# Side-chain changes in a minibinder against a DUF952 protein

The starting design is a helical minibinder of 94 residues, set against a DUF952 domain-containing protein from an Armatimonadota bacterium. All structures here are computed, and every effect on binding is a prediction rather than a measurement.

Target sequence: MESLYHITTGRDWEAAVASDTPYTLSTLGKTLDEVGFIHCSFAGQVARIANHFYRDQTGLVLLTIDPARLQSPVKVESVAGTDEQFPHLYGPLHPEAVVSCQEFAPGPDGVFTFGVRSES

Starting design: MTLEEQKEYIRQLAKDFRELKARNMVKDFWLAMAGDSEEFLRLLREIARDNPNPLFKELSDKGYALIDANIYTYDEKFDEFYEVLEKAYKEVNQ

Co-folded model of the target and the binder:
Amino acid sequence: MESLYHITTGRDWEAAVASDTPYTLSTLGKTLDEVGFIHCSFAGQVARIANHFYRDQTGLVLLTIDPARLQSPVKVESVAGTDEQFPHLYGPLHPEAVVSCQEFAPGPDGVFTFGVRSES
Amino acid sequence: MTLEEQKEYIRQLAKDFRELKARNMVKDFWLAMAGDSEEFLRLLREIARDNPNPLFKELSDKGYALIDANIYTYDEKFDEFYEVLEKAYKEVNQ
């Protein structure tokens, strides 16, 4: 499975790293316990989500997750009423599975970019 | 869409939203609509145009509000749309 991604705040990620505890948030304002899984995304989903739903947010980081290092299962689940699937992590995210934590902000034009490979 | 196709769309949409709610996938639906909401909104507008019961205009308006939501309000807007959708479901099945 290719890398997974999770958008969160630097504050929330640093809190988990600083306390040496697993990360247990699913999305901004909701916990793993409330939702049942941590909401992740594939590379091709990252920029769209950021540009449409996180445009008013500051202090974001993008976590790059190596699924081979995860201690909990990932399920790729289809969204009823749509043609899209999202990867869900059914358990805490341990820091050793996160291979990159990058400050994530829009470019000078106000647009987030990420994960673009090549066009066919 | 024919009238019967519009009724079937409402029935299927109600089933999908019940599933999304039961599986805690409200955020997933909202995120999926970020890049693919035009058909959803167009169909709601068509139904509202073709059906004089003001319930269907309300459904369309709540659909737009859901698509325009943000990371903090999507859950509330989903529930508001869902409430109207269940009324629409009852209307098409009377």

The binder's second helix, including M25 through M33, lies across target H39, F53, F86 and H88 and the loop running from V79 to E84. Its first helix leans on target A80 and G81, with binder R23 forming a salt bridge to target E77. Farther along the binder, I71, Y72 and D75 reach target L28, Q57 and K30, respectively.

Each step makes one or more changes to the incumbent, the best design so far, and is compared with it. Changes always refer to binder residues.

## 1. K27E+D28Y

K27E+D28Y is predicted to impair binding severely. In the second helix, binder K27 rests against target T27 and H39, while binder D28 hydrogen-bonds to target H39 and H88 beside V79 and F86. The variant has no reliable placement on the target. Tyrosine may be too bulky between the histidines, but the neighboring charge reversal could also contribute.

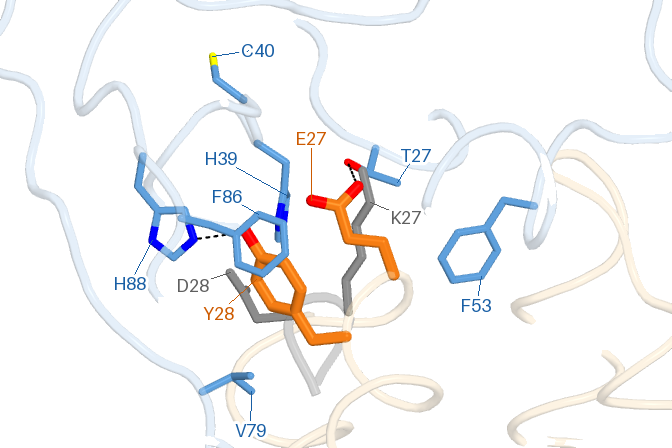
D28Y and K27E near target T27, H39 and H88, with old side chains gray, new ones orange and target residues blue. The close-ups each come from a single predicted structure, whose polar contacts are dashed; the text goes by what most predictions agree on, which may be fewer bonds.

## 2. N24I+D75Y

With N24I+D75Y, predicted affinity falls sharply. Binder N24, in the loop before the second helix, hydrogen-bonds to the backbone of target V35, and binder D75, in the fifth helix, pairs with target K30. Isoleucine cannot make that hydrogen bond, nor tyrosine that salt bridge. The modeled binding mode becomes uncertain, and either loss may be responsible.

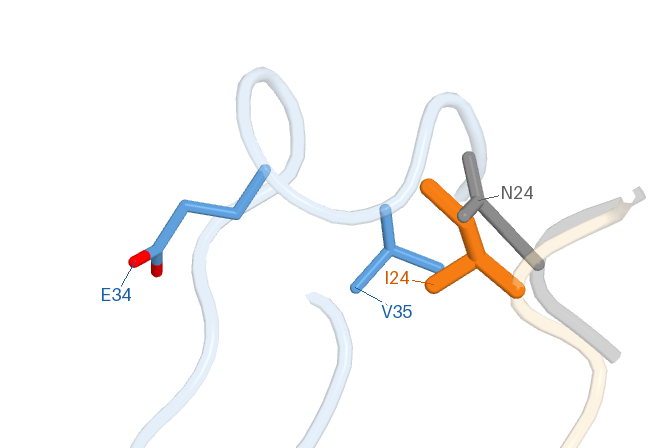
N24I beside target E34 and V35.

## 3. N24D+D28K+W30N

N24D+D28K+W30N comes out far behind in the prediction, with no dependable pose. The changes remove the amide donor facing the backbone of target V35, put a long cation between target H39 and H88, and take away the ring lying against target F53. Each is a plausible liability, and their effects cannot be separated.

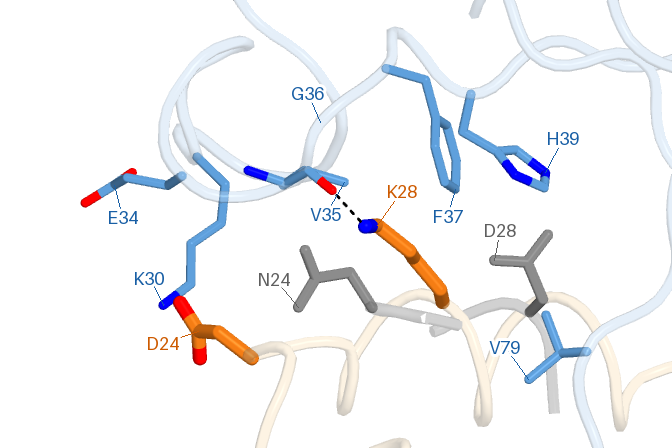
D28K and N24D near target V35, F37 and H39.

## 4. D28I

D28I alone is strongly disfavored by the calculation, which no longer settles on a bound arrangement. Isoleucine might suit target V79 and F86, but its branched hydrocarbon offers no hydrogen bonds to target H39 or H88. The result suggests that hydrophobic contact cannot substitute for the aspartate's polar interactions.

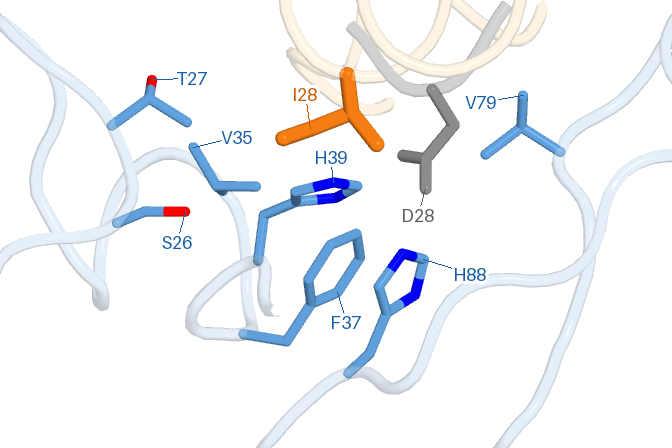
D28I among target F37, H39, V79 and H88.

## 5. E19D+K27R+D28F

E19D+K27R+D28F is predicted to bind much worse, and its placement is unresolved. Two changes preserve charge: binder position 19 shortens beside target A80, and position 27 gains a guanidinium group near target T27 and H39. Phenylalanine at binder position 28 cannot reproduce the bonds to the histidines, making it the likeliest cause, although it is not tested alone.

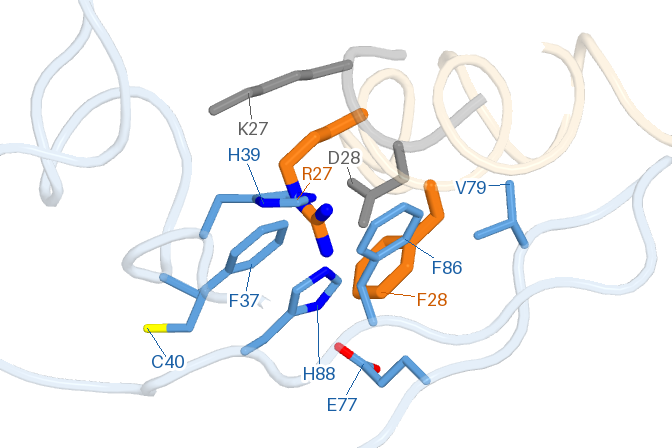
D28F and K27R, overlaid on the earlier design's pose, near target H39, F86 and H88.

## 6. A32K

Predicted affinity drops steeply with A32K. Binder A32, in the second helix, fits its methyl group against target T82 and E84. Lysine could in principle pair with that glutamate, yet no credible pose emerges. The likely explanation is that this spot leaves little room for a long side chain.

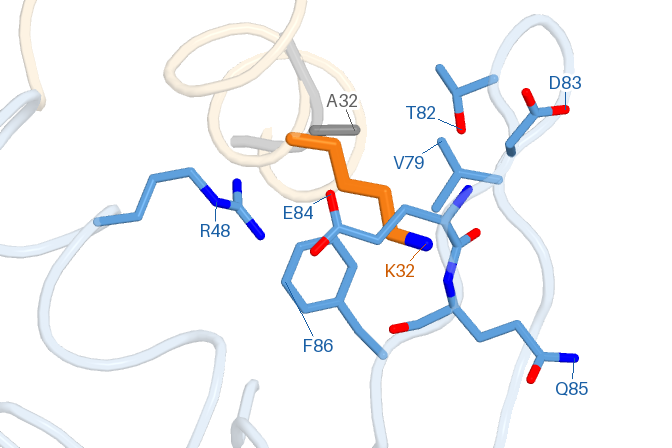
A32K, overlaid on the earlier design's pose, near target T82, D83 and E84.

## 7. L20W+A69Y

The calculation heavily disfavors L20W+A69Y. Binder L20 touches target A80 from the first helix, whereas binder A69 sits in a loop without lasting target contact. Both become large aromatics, and the complex is no longer modeled with confidence. Crowding at the interface or within the binder is possible, but neither is established.

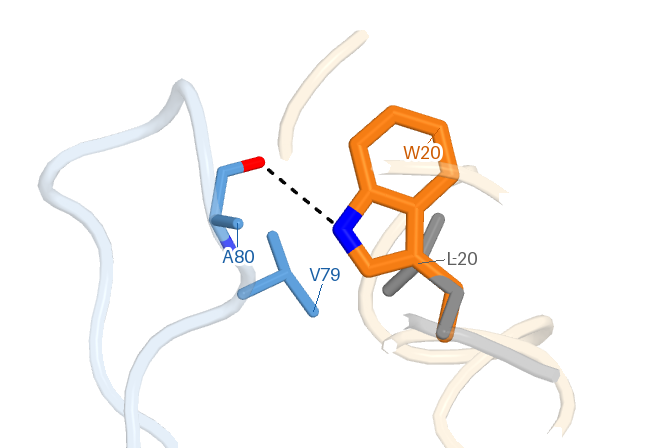
L20W beside target V79 and A80.

## 8. D28Q+W30I+L31I

D28Q+W30I+L31I leaves predicted binding essentially unchanged, so the starting design remains the incumbent. Binder Q28 keeps the hydrogen bond to target H88 but only rests against H39. Binder I30 meets target H52 as well as F53. Binder I31, like the leucine, lies against target I49, F53 and F86 and bonds through its backbone to R48; it leaves H39 and now also rests against R48 and H52.

Elsewhere, binder K27 leaves target T27 and hydrogen-bonds to Y54, while binder I67 and D68 gain backbone hydrogen bonds with target H52 and R55. A neutral polar residue thus appears tolerable at position 28, though these other gains may mask a cost.

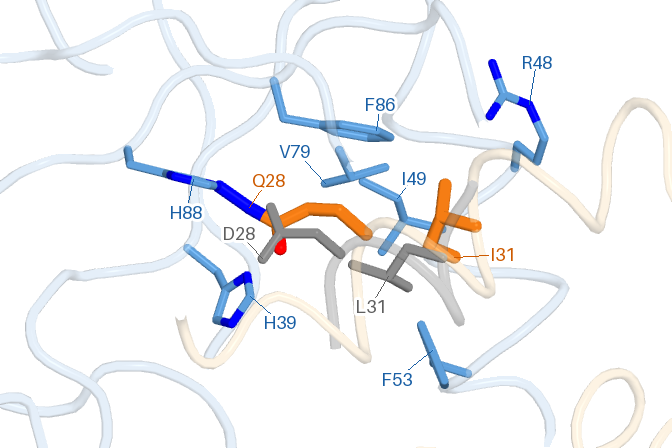
L31I and D28Q among target H39, I49, F53, F86 and H88.

## 9. W30F

W30F is predicted to improve binding and becomes the incumbent. Tryptophan at this second-helix position contacts target F53, whereas phenylalanine reaches both H52 and F53. Binder Y74 also gains a hydrogen bond to target K30. The smaller ring may settle more readily against the two aromatic residues, although the distant bond could account for part of the benefit.

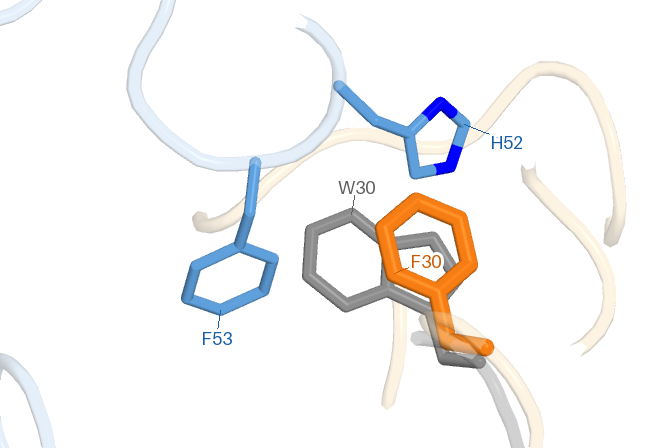
W30F against target H52 and F53.

## 10. F29I

F29I comes out far behind the incumbent in the prediction. Binder F29 lies against target T82, while the isoleucine meets V79 instead. Binder residues 68 to 70 gain hydrogen bonds with target R55 and D56, but the bonds from binder Y72 to target Q57 and binder Y74 to target K30 disappear. The flat ring may hold the helix against the target loop in a way that a shorter, branched side chain cannot.

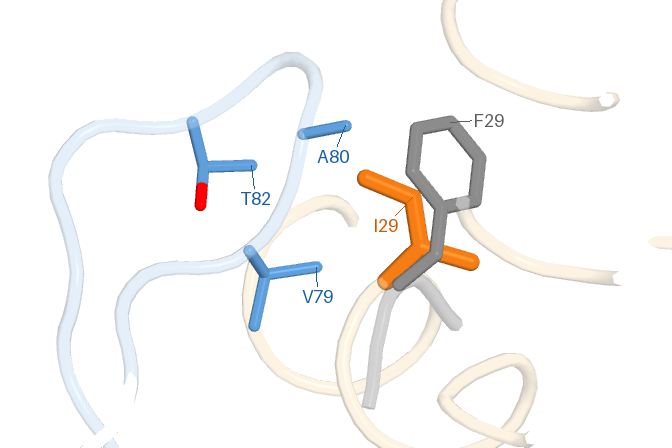
F29I near target V79, A80 and T82.

## 11. L31I+D36N

Predicted affinity rises with L31I+D36N, and both changes join F30 in the incumbent. Binder I31 keeps the leucine's backbone hydrogen bond to target R48 and its hydrophobic contacts with I49, F53 and F86. Binder position 36, in a loop, has no persistent target contact before or after losing its charge. The contacts do not explain the gain, and neither change can take the credit alone.

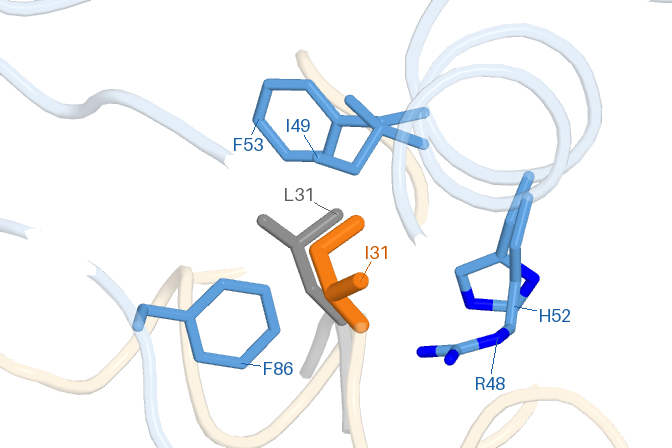
L31I among target R48, I49, F53 and F86.

## 12. F30W+I71Q+D75E

F30W+I71Q+D75E is favored by the calculation, and all three changes are carried forward. In the preceding incumbent, binder F30 only grazes target H52; the restored tryptophan lies against both H52 and F53. Binder I71 contacts target L28, F53 and Y54 from its loop, whereas glutamine keeps only F53. Binder E75 preserves the salt bridge to target K30 with a longer side chain.

Binder F29 also gains contact with target V79, while binder I31 loses target F53 and binder Y74 loses its bond to target K30. Together with step 9, this suggests that the preferred ring at position 30 may depend on its surroundings, though the reversal is not isolated here.

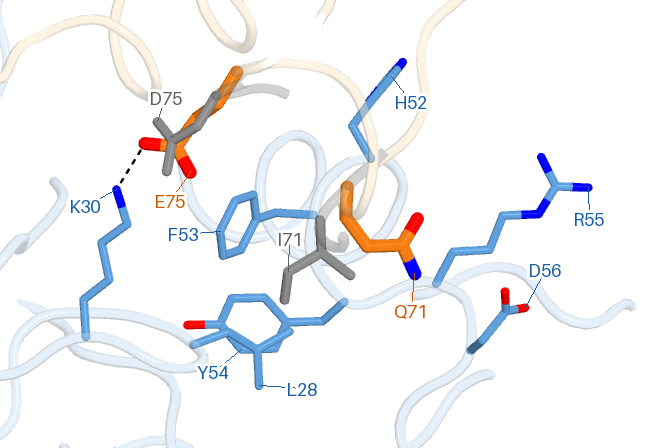
I71Q and D75E near target L28, K30, F53 and Y54.

## 13. D28M+F29L+Y72H

D28M+F29L+Y72H is predicted to impair binding greatly, leaving no trustworthy pose. Methionine is a poor hydrogen-bonding partner for target H39 and H88, leucine removes the ring against target V79 and T82, and histidine may fall short of target Q57. The first two changes echo steps 4 and 10, but their individual shares are unknown.

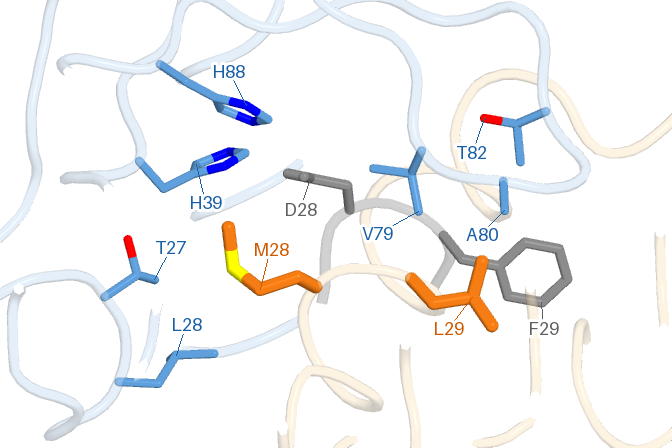
D28M and F29L near target H39, V79, T82 and H88.

## 14. L20R+Q71V+Y74T

The L20R+Q71V+Y74T variant is predicted to bind far worse, and its position on the target is uncertain. Arginine brings a charge to the nonpolar contact with target V79 and A80. Binder Q71 and Y74 both touch target F53, and their shorter replacements may leave that ring less covered. Either effect could contribute.

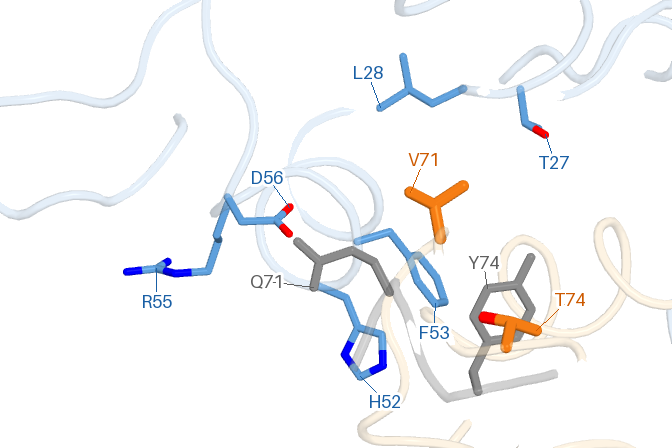
Q71V and Y74T near target L28, H52 and F53.

## 15. E19T+R23K+A34G

Predicted affinity falls a long way with E19T+R23K+A34G, and no convincing complex forms in the model. Threonine shortens the side chain facing target A80, and lysine keeps the charge facing target E77 but changes its geometry. Glycine removes the methyl group against target R48 and H52 and may loosen the binder's loop. The cause remains unassigned.

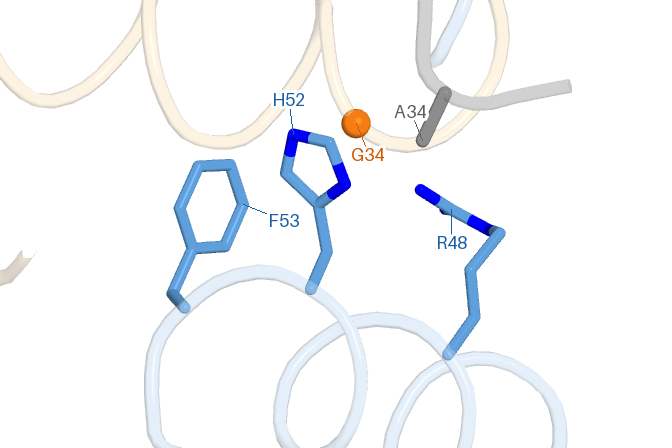
A34G beside target R48, H52 and F53.

## 16. K27I+A32R+Q71L

K27I+A32R+Q71L is strongly disfavored by the calculation. Binder I27 still touches target T27 and F53 but loses the lysine's hydrogen bond to T27 and its contact with H39. Binder R32 stays against target T82 and E84 and adds salt bridges to D83 and E84, while binder L71 reaches target L28 as well as F53.

Binder D28 and W30 gain interactions with target H39 and H52, respectively, but binder F29 loses target V79. As in step 6, a long side chain at position 32 may unsettle the helix despite complementary charges, although the other changes could share the blame.

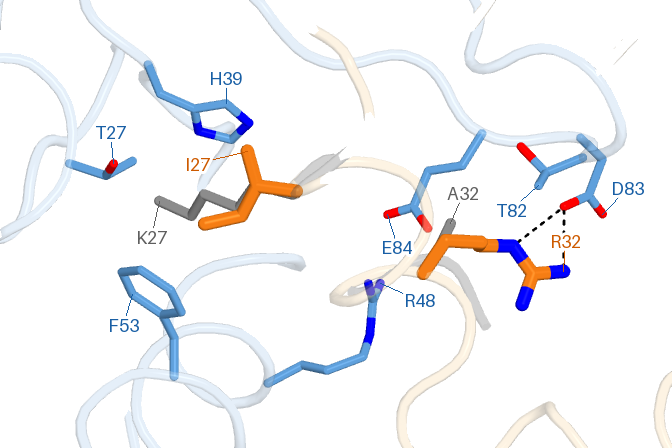
A32R and K27I near target T27, H39, D83 and E84.

## 17. D28H

D28H comes out far behind in the prediction. The histidine retains hydrogen bonds to target H39 and H88, stays against V79 and F86, and adds F37, while binder F29 loses target V79. Keeping those bonds is evidently not enough. The ring may crowd the site, or the lost negative charge may matter, though step 8 suggests that charge is not indispensable.

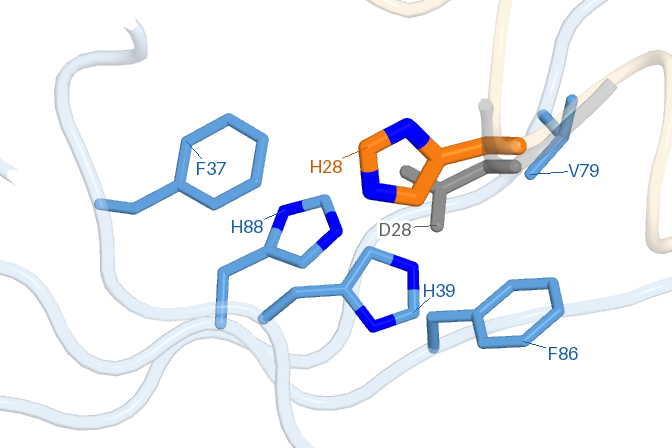
D28H among target F37, H39, V79, F86 and H88.

## The final design and what the target wants

The best design is the incumbent from step 12, which differs from the start by L31I+D36N+I71Q+D75E, with position 30 back at tryptophan. It is predicted to bind far better than the starting design, and its interface is modeled with confidence.

Final design: MTLEEQKEYIRQLAKDFRELKARNMVKDFWIAMAGNSEEFLRLLREIARDNPNPLFKELSDKGYALIDANQYTYEEKFDEFYEVLEKAYKEVNQ

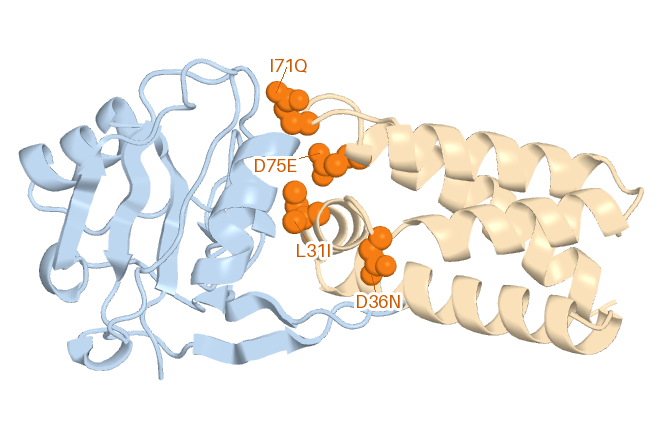
The whole final complex, with the target pale blue, the binder pale orange and side chains that differ from the start as orange spheres.

The predictions favor an interface carried by the binder's second helix. Position 28 is best served by aspartate, a compact hydrogen-bonding partner for target H39 and H88, with glutamine tolerated in one combination. Position 29 favors phenylalanine against target V79 and T82, and position 30 an aromatic ring against H52 and F53. Position 31 suits an aliphatic side chain, finally isoleucine, against target I49 and F86, and position 32 favors a small alanine against T82 and E84.

Around this core, the favored design keeps binder L20 against target V79 and A80, R23 paired with target E77, N24 bonded to the backbone of target V35, and K27 bonded to target T27. Binder A34 meets target R48 and H52, Q71 and Y74 touch target F53, Y72 bonds to target Q57, and an acidic residue at 75 pairs with target K30. These peripheral preferences are less certain because they are tested only in combinations.

The calculations argue against hydrophobic, ring-bearing or positive side chains at binder position 28, isoleucine at 29, and long basic residues at 32. Added contacts, even salt bridges, do not by themselves raise predicted affinity on this surface.